# Antibody variants against a Prochlorococcus DUF2555 protein

The target is a DUF2555 domain-containing protein from Prochlorococcus.

Target sequence: MKFISENQISAELVNSFDEEMTIELAKRLEEDNYNTPFDGLKDWHLLRALAINRPELTTNYIHLLDQEPFDEN

Starting antibody Fv, with heavy and light chains each numbered sequentially: VH: EVHLVESGGGLVQPGRSLRLSCAASGFTFSRYHMHWVRQAPGKGLEWVSDINPNGDYQGYADSVKGRFTVSRDNAKNSLYLQMNSLRGEDTAIYYCAKLFEILASLSGLLMDVWGQGTTVTVSS VL: DIQMTQSPILLSASVGDRVTITCRASQSINYYLNWYQQRTNGSPRLLIYAASRLYSGVPSRFSGSGSGTDFTLTINSLQPDDEADYYCQQFYDDTGYTFGAGTRLEIK

The predicted pose of the binder on its target:
Amino acid sequence: MKFISENQISAELVNSFDEEMTIELAKRLEEDNYNTPFDGLKDWHLLRALAINRPELTTNYIHLLDQEPFDEN
Amino acid sequence: EVHLVESGGGLVQPGRSLRLSCAASGFTFSRYHMHWVRQAPGKGLEWVSDINPNGDYQGYADSVKGRFTVSRDNAKNSLYLQMNSLRGEDTAIYYCAKLFEILASLSGLLMDVWGQGTTVTVSS
Amino acid sequence: DIQMTQSPILLSASVGDRVTITCRASQSINYYLNWYQQRTNGSPRLLIYAASRLYSGVPSRFSGSGSGTDFTLTINSLQPDDEADYYCQQFYDDTGYTFGAGTRLEIK
């Protein structure tokens, strides 16, 4: 499985998110029991895209992005 | 303090089996991806295997696939590597490594704590 | 699989020198690269993660840079304890967490 970059996260996907979906995304990131670490990277990039484009959904979950690998983004 | 201690290495003949153990302490073992990495004499580091926190998904390098099996016992804070059909090329120091302790997916991408290693020598 | 090519294989330098070790990936790996140090008779030790982020407890004379395919580890003001083997490692995909072949740094 190849790493999925943030460029593969569509605006349609981001705009489709609601609070419940965001809670479940955050729960998966909190539990961190992915099959591979790269599955976790996909969810991390999705949460980051939400924080940029839908900040109202992610206010309580910014701490999950504190391990940001590059600070200009 | 976080510690990993490997054991079970030794001298074995080709075709035989060995089981390595890695005892973990100082962290919540059941929350972390764990890795085996080996180093042949005078050579570099080679990733061997990994296992997810609850133990239901394992990865292997092509060089060991079908011969090695990684497992864990979270109740005993222990990681294992069953090595079957050993070859001379499996001669190495075997390290276990823990990924960095963060809740986000990036923790699965850093090997921040390593054990001291256990030596496996496969020789006629 | 992603191949990691390190250079030089062997580097000899004096205390106080600035040294540079390079790592090239066979394809773009964005920033998903770590640097490790391994002293003689020691276990590997994480120095740099995400290409340029200094791991906790690592001296600031170590730094990393690069993205995409070309990455650099720099040691400013070389110290005797920096004599070691240095490895890069990609973590871009799940095909093997590939390490470079290593660079041995010797202190004269």
């Amino acid at each position: 499985m190849k790493f999925i970059s943030e460029n593969q996260i569509s605006a349609e996907l981001v705009n489709s998110f609601d609070e419940e979906m965001t809670i479940e995304l955050a729960k998966r990131l909190e539990e961190d029991n992915y099959n591979t670490p790269f599955d976790g990277l996909k969810d991390w990039h999705l949460l980051r895209a939400l924080a940029i484009n839908r900040p109202e959904l992610t206010t309580n979950y910014i701490h999950l992005l504190d391990q940001e690998p590059f600070d200009e983004n | 303090e976080v510690h990993l201690v490997e054991s079970g290495g030794g001298l074995v003949q080709p075709g035989r089996s060995l089981r390595l153990s890695c005892a973990a302490s100082g962290f919540t073992f059941s929350r972390y991806h764990m890795h085996w990495v080996r180093q042949a004499p005078g050579k570099g580091l080679e990733w061997v295997s990994d296992i997810n926190p609850n133990g239901d998904y394992q990865g292997y390098a092509d060089s060991v696939k079908g011969r090695f099996t990684v497992s864990r016992d979270n109740a005993k804070n222990s990681l294992y590597l069953q090595m079957n059909s050993l070859r001379g090329e499996d001669t190495a120091i075997y390290y276990c490594a823990k990924l960095f302790e963060i809740l986000a997916s990036l923790s699965g991408l850093l090997m921040d704590v390593w054990g001291q290693g256990t030596t496996v020598t496969v020789s006629s | 699989d992603i191949q990691m090519t390190q250079s030089p294989i062997l580097l000899s330098a004096s205390v106080g020198d600035r040294v540079t070790i390079t790592c090239r990936a066979s394809q773009s790996i964005n920033y998903y690269l770590n640097w490790y140090q391994q002293r003689t008779n020691g276990s590997p030790r994480l120095l740099i993660y995400a290409a340029s982020r200094l791991y906790s407890g690592v001296p600031s004379r170590f730094s990393g840079s690069g993205s995409g395919t070309d990455f650099t580890l720099t040691i400013n003001s070389l110290q005797p304890d920096d004599e070691a083997d240095y490895y890069c490692q990609q973590f871009y995909d799940d095909t093997g967490y590939t390490f470079g072949a290593g660079t041995r740094l010797e202190i004269k």

All structures and binding effects described here are computed, and none has been measured.

## CDR loops around the target helix

Round 1, heavy p.Asn52Gln/p.Ser105His/p.Leu106Met, ranks worse than the starting design, which remains the incumbent. Originally, heavy Asn52 rests against target Asn35, while Ser105 and Leu106 graze Leu41 and Trp44 on the target helix. Longer side chains may crowd these sites, but the variant has no reliable pose to show it.

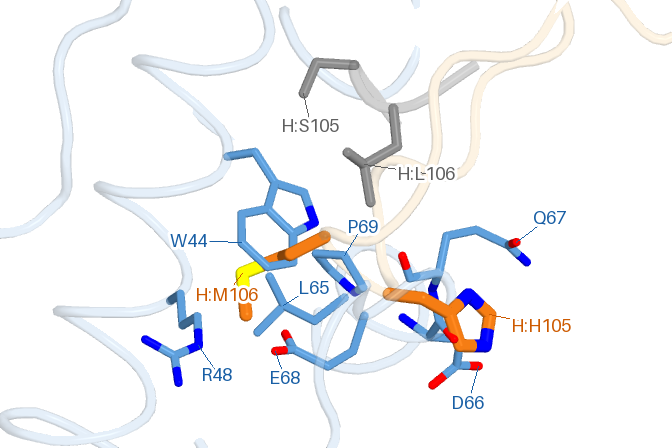
Heavy p.Ser105His/p.Leu106Met overlaid on the earlier pose near target Trp44, Arg48 and Gln67, with old side chains gray, new ones orange and target residues blue. Dashes in these pictures mark polar contacts in a single prediction; some don't hold up in repeat predictions, and the text doesn't count them.

Round 2 combines heavy p.Leu99Phe with light p.Tyr92Asp/p.Asp93Glu and comes out ahead in the prediction, becoming the incumbent. The pose shifts, and heavy Phe99 meets target Pro37, where leucine had no steady contact. Light 92 gives up target Phe3 and only brushes Phe38. Light 93 leaves target Lys2, lies against Phe38 and forms a salt bridge with Lys42, despite nearby Asp39. Light Tyr32 gains target Leu41, while light Asp94 loses Phe38. An aromatic face against proline and glutamate's longer reach could both help, though neither is tested alone.

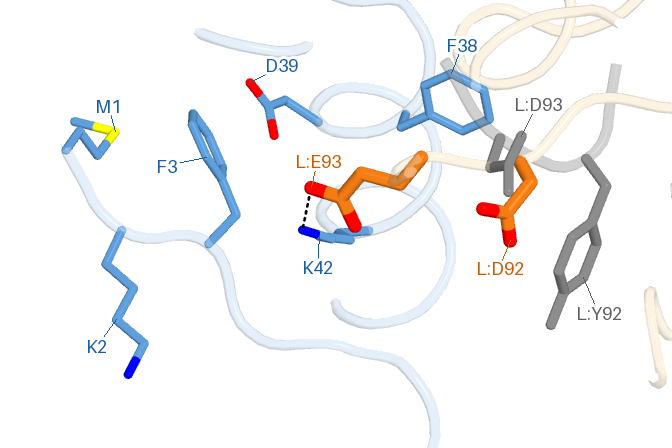
Light p.Asp93Glu/p.Tyr92Asp with target Lys2, Phe3, Phe38, Asp39 and Lys42.

In round 3, heavy p.Ser105Ile/p.Leu109Tyr with light p.Tyr49Ile underperforms badly in silico. In the incumbent, heavy Ser105 touches target Trp44, heavy Leu109 covers Pro37 and Phe38, and light Tyr49 meets Pro69. The variant cannot be placed with confidence, so extra bulk against the helix is only a suspected cause.

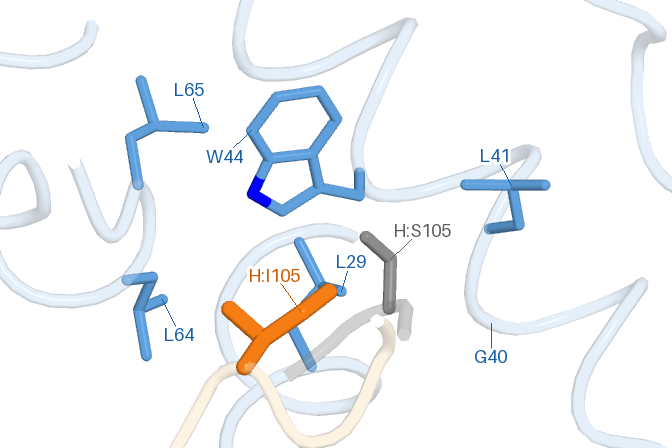
Heavy p.Ser105Ile overlaid on the earlier pose near target Leu41, Trp44 and Leu65.

For round 4, heavy p.Ile102Glu with light p.Arg53Lys/p.Tyr97Ile, the predicted effect is negative. Of the replaced residues, only light Tyr97 has a steady partner, target Phe38. Losing that ring or adding negative charge near an acidic target could be costly, but no dependable pose emerges.

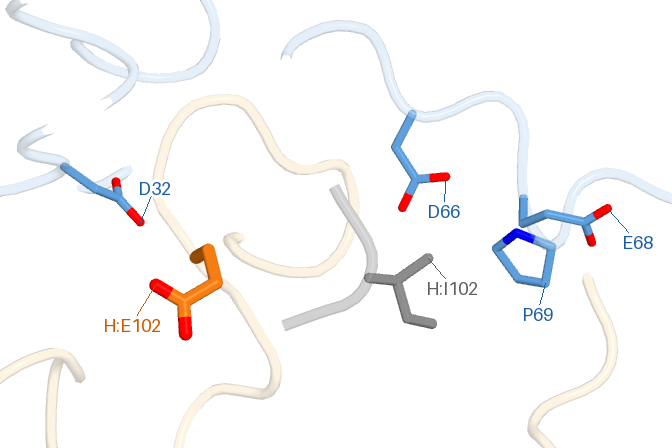
Heavy p.Ile102Glu overlaid on the earlier pose near target Asp32, Asp66 and Glu68.

## Heavy CDR2 and CDR3 at the asparagine loop and helix

Round 5 tries heavy p.Asn54Gln/p.Tyr57Phe with light p.Tyr97Asn and ranks far worse. In the incumbent, heavy Asn54 has a backbone hydrogen bond to target Asn33, heavy Tyr57 lies along Asn35 and Thr36, and light Tyr97 meets Phe38. The new pose is unresolved. Removing the light Tyr97 ring again accompanies a loss, though other changes share the suspicion.

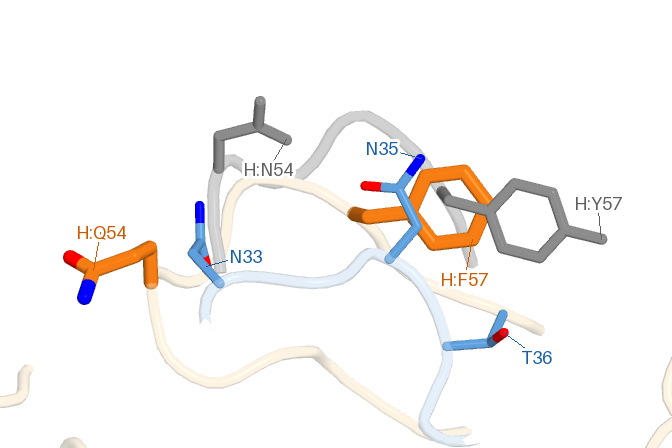
Heavy p.Tyr57Phe/p.Asn54Gln beside target Asn33, Asn35 and Thr36.

Heavy p.Asn54Ser/p.Leu103Phe/p.Ser107Pro, round 6, is predicted to boost binding and becomes the incumbent. Heavy Ser54 keeps the backbone hydrogen bond to target Asn33 and adds side-chain bonding. Where heavy Leu103 merely skimmed target Gln67, Phe103 nestles against Gly40, Leu41 and Trp44, and its backbone bonds to those of Asp66 and Gln67. Heavy Pro107 reaches target Leu41 and Trp44, which serine did not steadily touch, while heavy Ser105 loses Trp44 as the pose shifts. Better burial of the helix's nonpolar face is a plausible explanation, with the credit undivided.

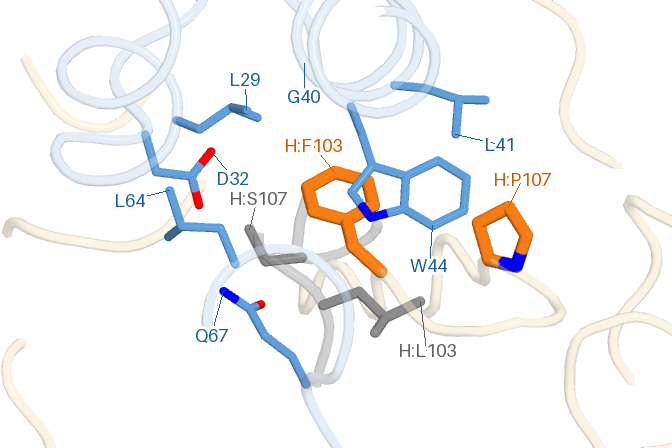
Heavy p.Leu103Phe/p.Ser107Pro with target Gly40, Leu41, Trp44 and Gln67.

Round 7 pairs heavy p.Arg31His/p.Pro107Met with light p.Asp92Trp and comes out behind in the prediction. Heavy 31 and light 92 remain marginal contacts, and heavy Met107 fails to hold target Leu41 and Trp44. In the shifted pose, heavy Phe99 and Glu101 leave target Pro37, and heavy Phe103 loses its backbone bond to Gln67. Proline's rigidity may have been shaping the loop.

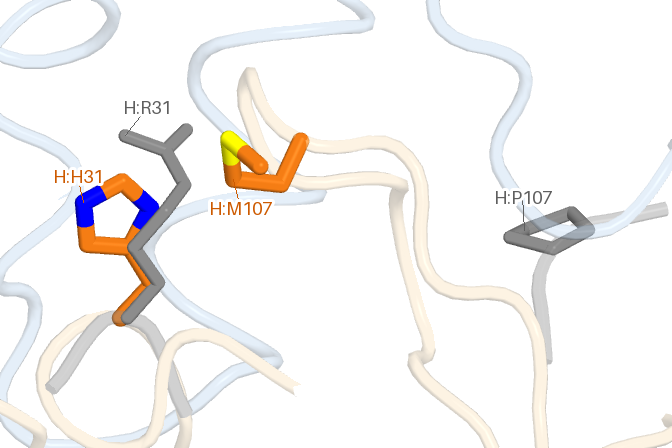
Heavy p.Pro107Met/p.Arg31His, with the old binder overlaid on the new pose and no target residue close enough to draw.

In round 8, heavy p.Asn52Trp/p.Ala104Leu plus light p.Tyr55Val has a strongly negative predicted effect. Heavy Asn52 had rested on target Asn35, heavy Ala104 had skimmed Trp44, Leu65 and Gln67, and light Tyr55 had brushed Phe70. The larger heavy-chain residues may lack room, but no trustworthy pose confirms this.

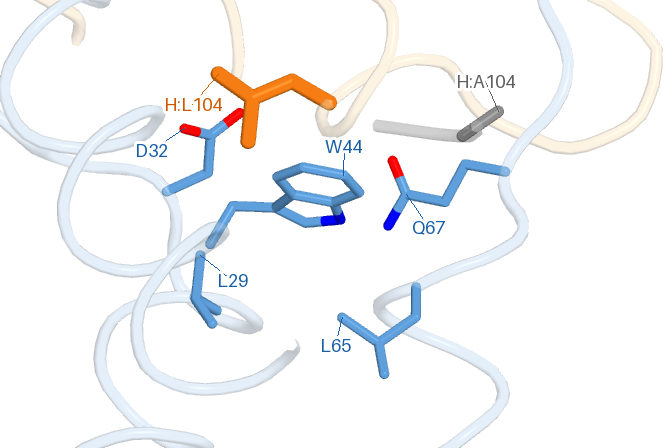
Heavy p.Ala104Leu overlaid on the earlier pose near target Trp44, Leu65 and Gln67.

Round 9, heavy p.Asn52His/p.Glu101Lys, underperforms in silico. Heavy His52 keeps target Asn35 and bonds to the Tyr34 backbone. Heavy Lys101 turns a like-charge encounter with target Asp32 into a salt bridge, but gives up Pro37. Elsewhere, heavy Tyr57 gains a bond to target Asn35, heavy Ser54 loses its bonds to Asn33, heavy His33 loses Thr36, and heavy Asp112 nears the like-charged Asp71. The costs apparently outweigh the improved charge pairing.

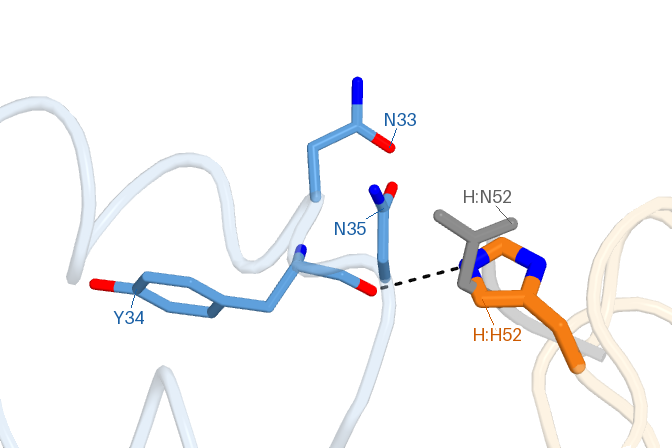
Heavy p.Asn52His beside target Asn33, Tyr34 and Asn35.

## The asparagine loop and the C-terminal tail

With heavy p.His33Trp and light p.Tyr55Trp, round 10 ranks much worse. Heavy Trp33 extends histidine's hold on target Thr36 and Pro37 to Tyr34 and Asn35, and bonds to the Asp32 backbone. Light Trp55 trades a faint touch on target Phe70 for Pro69. However, heavy Asn52 loses target Asn35, Glu101 loses Pro37 and Phe103 loses Gly40. The large rings may win contacts at their neighbors' expense.

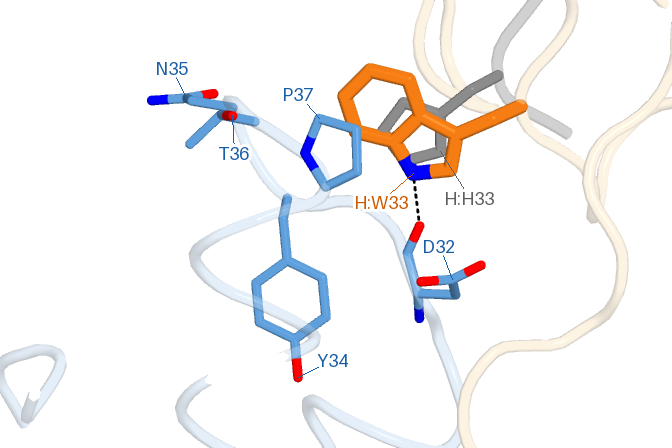
Heavy p.His33Trp against target Asp32 and Tyr34 through Pro37.

Round 11, heavy p.Asn52Asp/p.Tyr57Trp/p.Phe100Tyr, is predicted to diminish binding sharply. The original residues contact target Asn35, Thr36 and, through heavy Phe100, Pro69 and Phe70 in the tail. A new charge, a larger ring or a buried hydroxyl might each be responsible, and the pose is too uncertain to choose among them.

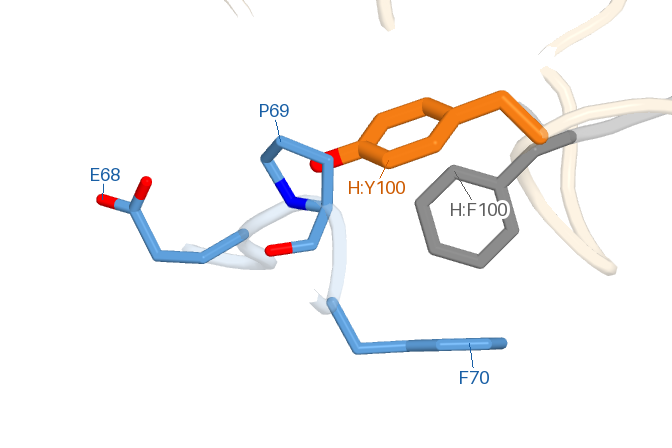
Heavy p.Phe100Tyr overlaid on the earlier pose near target Glu68, Pro69 and Phe70.

Heavy p.Tyr32Asn/p.Leu109Phe with light p.Asp92Val falls far behind in the round 12 prediction. The changes remove the heavy Tyr32 ring from target Phe70, enlarge heavy 109 at Pro37 and Phe38, and alter a marginal light-chain contact with Phe38. As in round 3, an aromatic at heavy 109 coincides with an unsettled pose, hinting that leucine fits better.

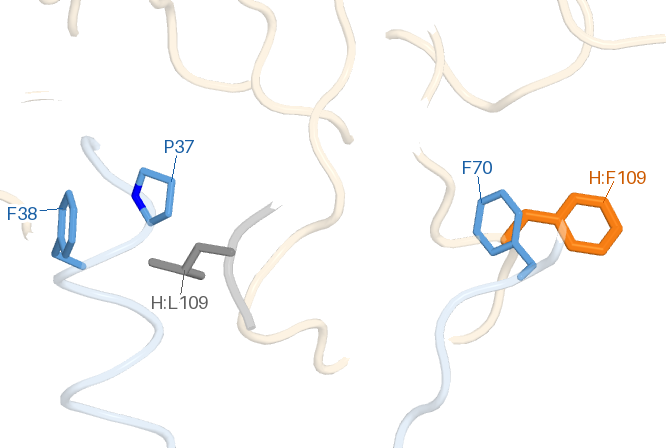
Heavy p.Leu109Phe overlaid on the earlier pose near target Pro37, Phe38 and Phe70.

Round 13 brings heavy p.Pro53Arg/p.Phe100Trp and light p.Tyr32Ile, and the predicted effect is negative. Where proline only grazed the target loop, heavy Arg53 forms a salt bridge with Asp32 and hydrogen bonds with Glu31, Asp32 and Asn33. Heavy Trp100 keeps target Pro69 but swaps Phe70 for Asp71, and light Ile32 loosens the hold on Leu41. Heavy His33 and Asn52 also lose their packing against the target. These nonpolar and loop contacts may be worth more than the added bonds.

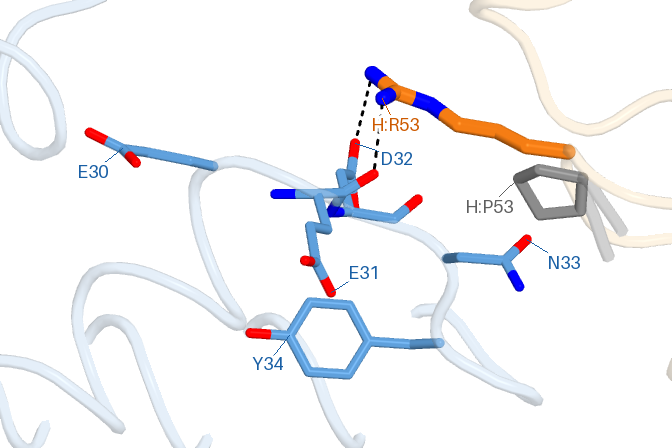
Heavy p.Pro53Arg beside target Glu31, Asp32 and Asn33.

Round 14, heavy p.Asn52Pro/p.Lys98Arg with light p.Ser56Phe, underperforms severely in silico. Heavy Lys98 had only skimmed target Phe70, and light Ser56 had no steady partner. Heavy Asn52 held target Asn35, and proline there could distort the CDR, but no credible pose is available to check.

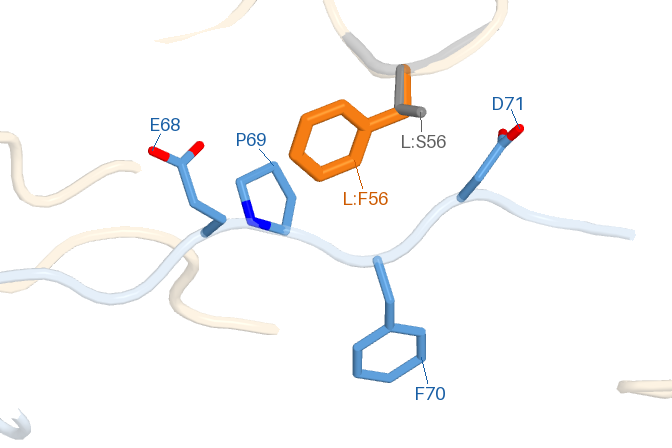
Light p.Ser56Phe overlaid on the earlier pose near target Pro69, Phe70 and Asp71.

## The helix face and its charged edges

In round 15, heavy p.His33Met/p.Phe103Leu with light p.Ser56Arg ranks far worse. Heavy Met33 keeps target Pro37 but loses Thr36. Heavy Leu103 retains target Trp44 and the Gln67 backbone bond, yet loses Gly40, Leu41 and the Asp66 bond. Light Arg56 gains a salt bridge to target Asp71, and light Tyr32 gains Phe3. These peripheral gains seem unable to replace central packing, consistent with a role for heavy Phe103 in round 6.

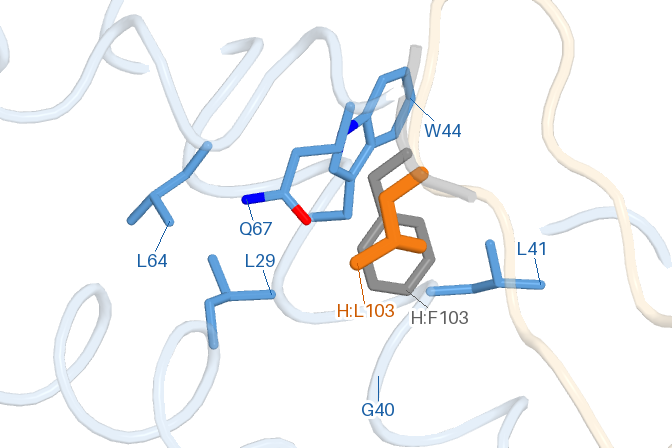
Heavy p.Phe103Leu with target Gly40, Leu41, Trp44 and Gln67.

Round 16 joins heavy p.Asn52Ser/p.Ser54Gln to light p.Glu93Tyr and is predicted to diminish binding greatly. It replaces heavy-chain partners of target Asn35 and Asn33, and removes the light-chain charge paired with Lys42. Any of these could matter, and the modelled pose is unreliable.

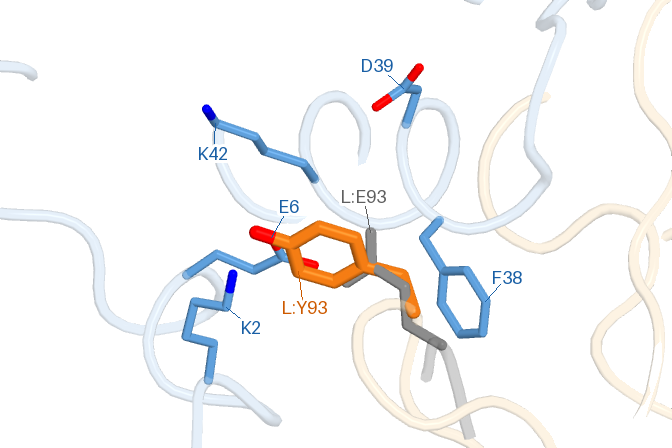
Light p.Glu93Tyr near target Phe38, Asp39 and Lys42.

Heavy p.Phe99Pro with light p.Tyr97Phe, round 17, comes out far behind in the prediction. Light Phe97 still meets target Phe38, but heavy Pro99 loses Pro37. The pose moves, taking heavy Glu101 off target Pro37 and away from Asp32, and heavy Phe103 off Gly40. Heavy CDR3 instead picks up target Asp32, Leu64 and Asp66. Proline may reshape the loop as well as removing a useful ring.

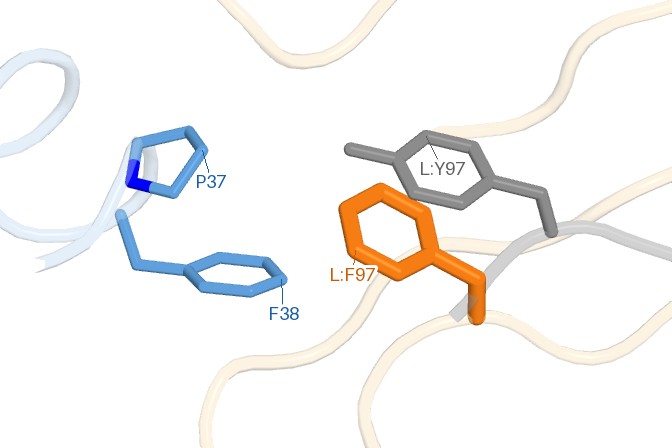
Light p.Tyr97Phe beside target Pro37 and Phe38.

Round 18, heavy p.Pro53Lys with light p.Phe91Leu, outperforms the incumbent in silico and replaces it. Heavy Lys53 turns a glancing contact into a salt bridge with target Asp32, while light Leu91 has less contact with Phe38 than phenylalanine did. Heavy Phe103 loses its bond to target Gln67, Pro107 loses Trp44 and Leu109 loses Pro37. Unlike round 13, heavy His33 and Asn52 keep their contacts. The salt bridge may therefore pay off when the neighboring packing survives, although lysine is not tested alone.

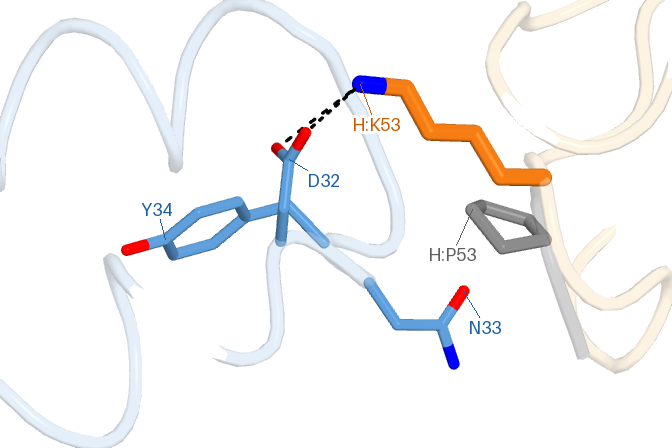
Heavy p.Pro53Lys beside target Asp32, Asn33 and Tyr34.

## The assembled interface

The best design carries heavy p.Pro53Lys/p.Asn54Ser/p.Leu99Phe/p.Leu103Phe/p.Ser107Pro and light p.Phe91Leu/p.Tyr92Asp/p.Asp93Glu. It ranks far better than the start, with a moderately confident predicted interface.

Final sequence: VH: EVHLVESGGGLVQPGRSLRLSCAASGFTFSRYHMHWVRQAPGKGLEWVSDINKSGDYQGYADSVKGRFTVSRDNAKNSLYLQMNSLRGEDTAIYYCAKFFEIFASLPGLLMDVWGQGTTVTVSS VL: DIQMTQSPILLSASVGDRVTITCRASQSINYYLNWYQQRTNGSPRLLIYAASRLYSGVPSRFSGSGSGTDFTLTINSLQPDDEADYYCQQLDEDTGYTFGAGTRLEIK

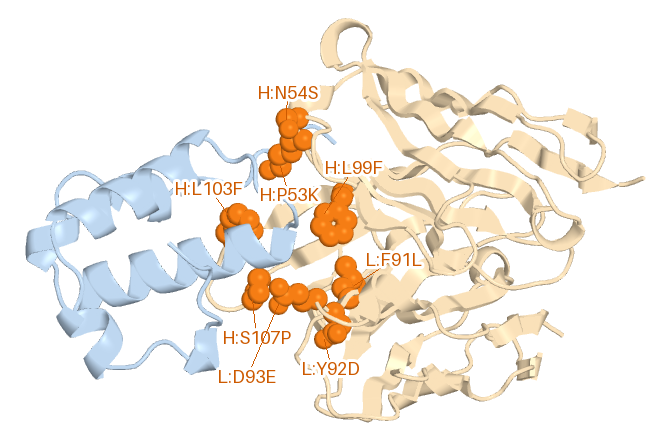
The final complex, with the target pale blue, the binder pale orange and side chains that differ from the start as orange spheres.

The predictions favor nonpolar cover for the target helix. Target Pro37 takes rings at heavy His33 and Phe99, and the patch of Gly40, Leu41 and Trp44 takes heavy Phe103, with Pro107 alongside. Target Phe38 is met by heavy Leu109 and light Tyr32 and Tyr97. In the tail, target Pro69 and Phe70 suit heavy Phe100.

Around this core, the models favor compact polar residues: heavy Asn52 at target Tyr34 and Asn35, Ser54 at Asn33, and Ser105 at Arg48. They also favor opposite charges at the edges, with heavy Lys53 facing target Asp32 and light Glu93 facing Lys42.

Every round changes several residues, so the cautions are inferences. The predictions disfavor designs that replace heavy Asn52 or His33, put an aromatic at heavy 109, or take the ring from heavy 99, heavy 103 or light 97. Above all, they argue against gaining a salt bridge or a larger side chain at the cost of established packing on the target's loop and helix.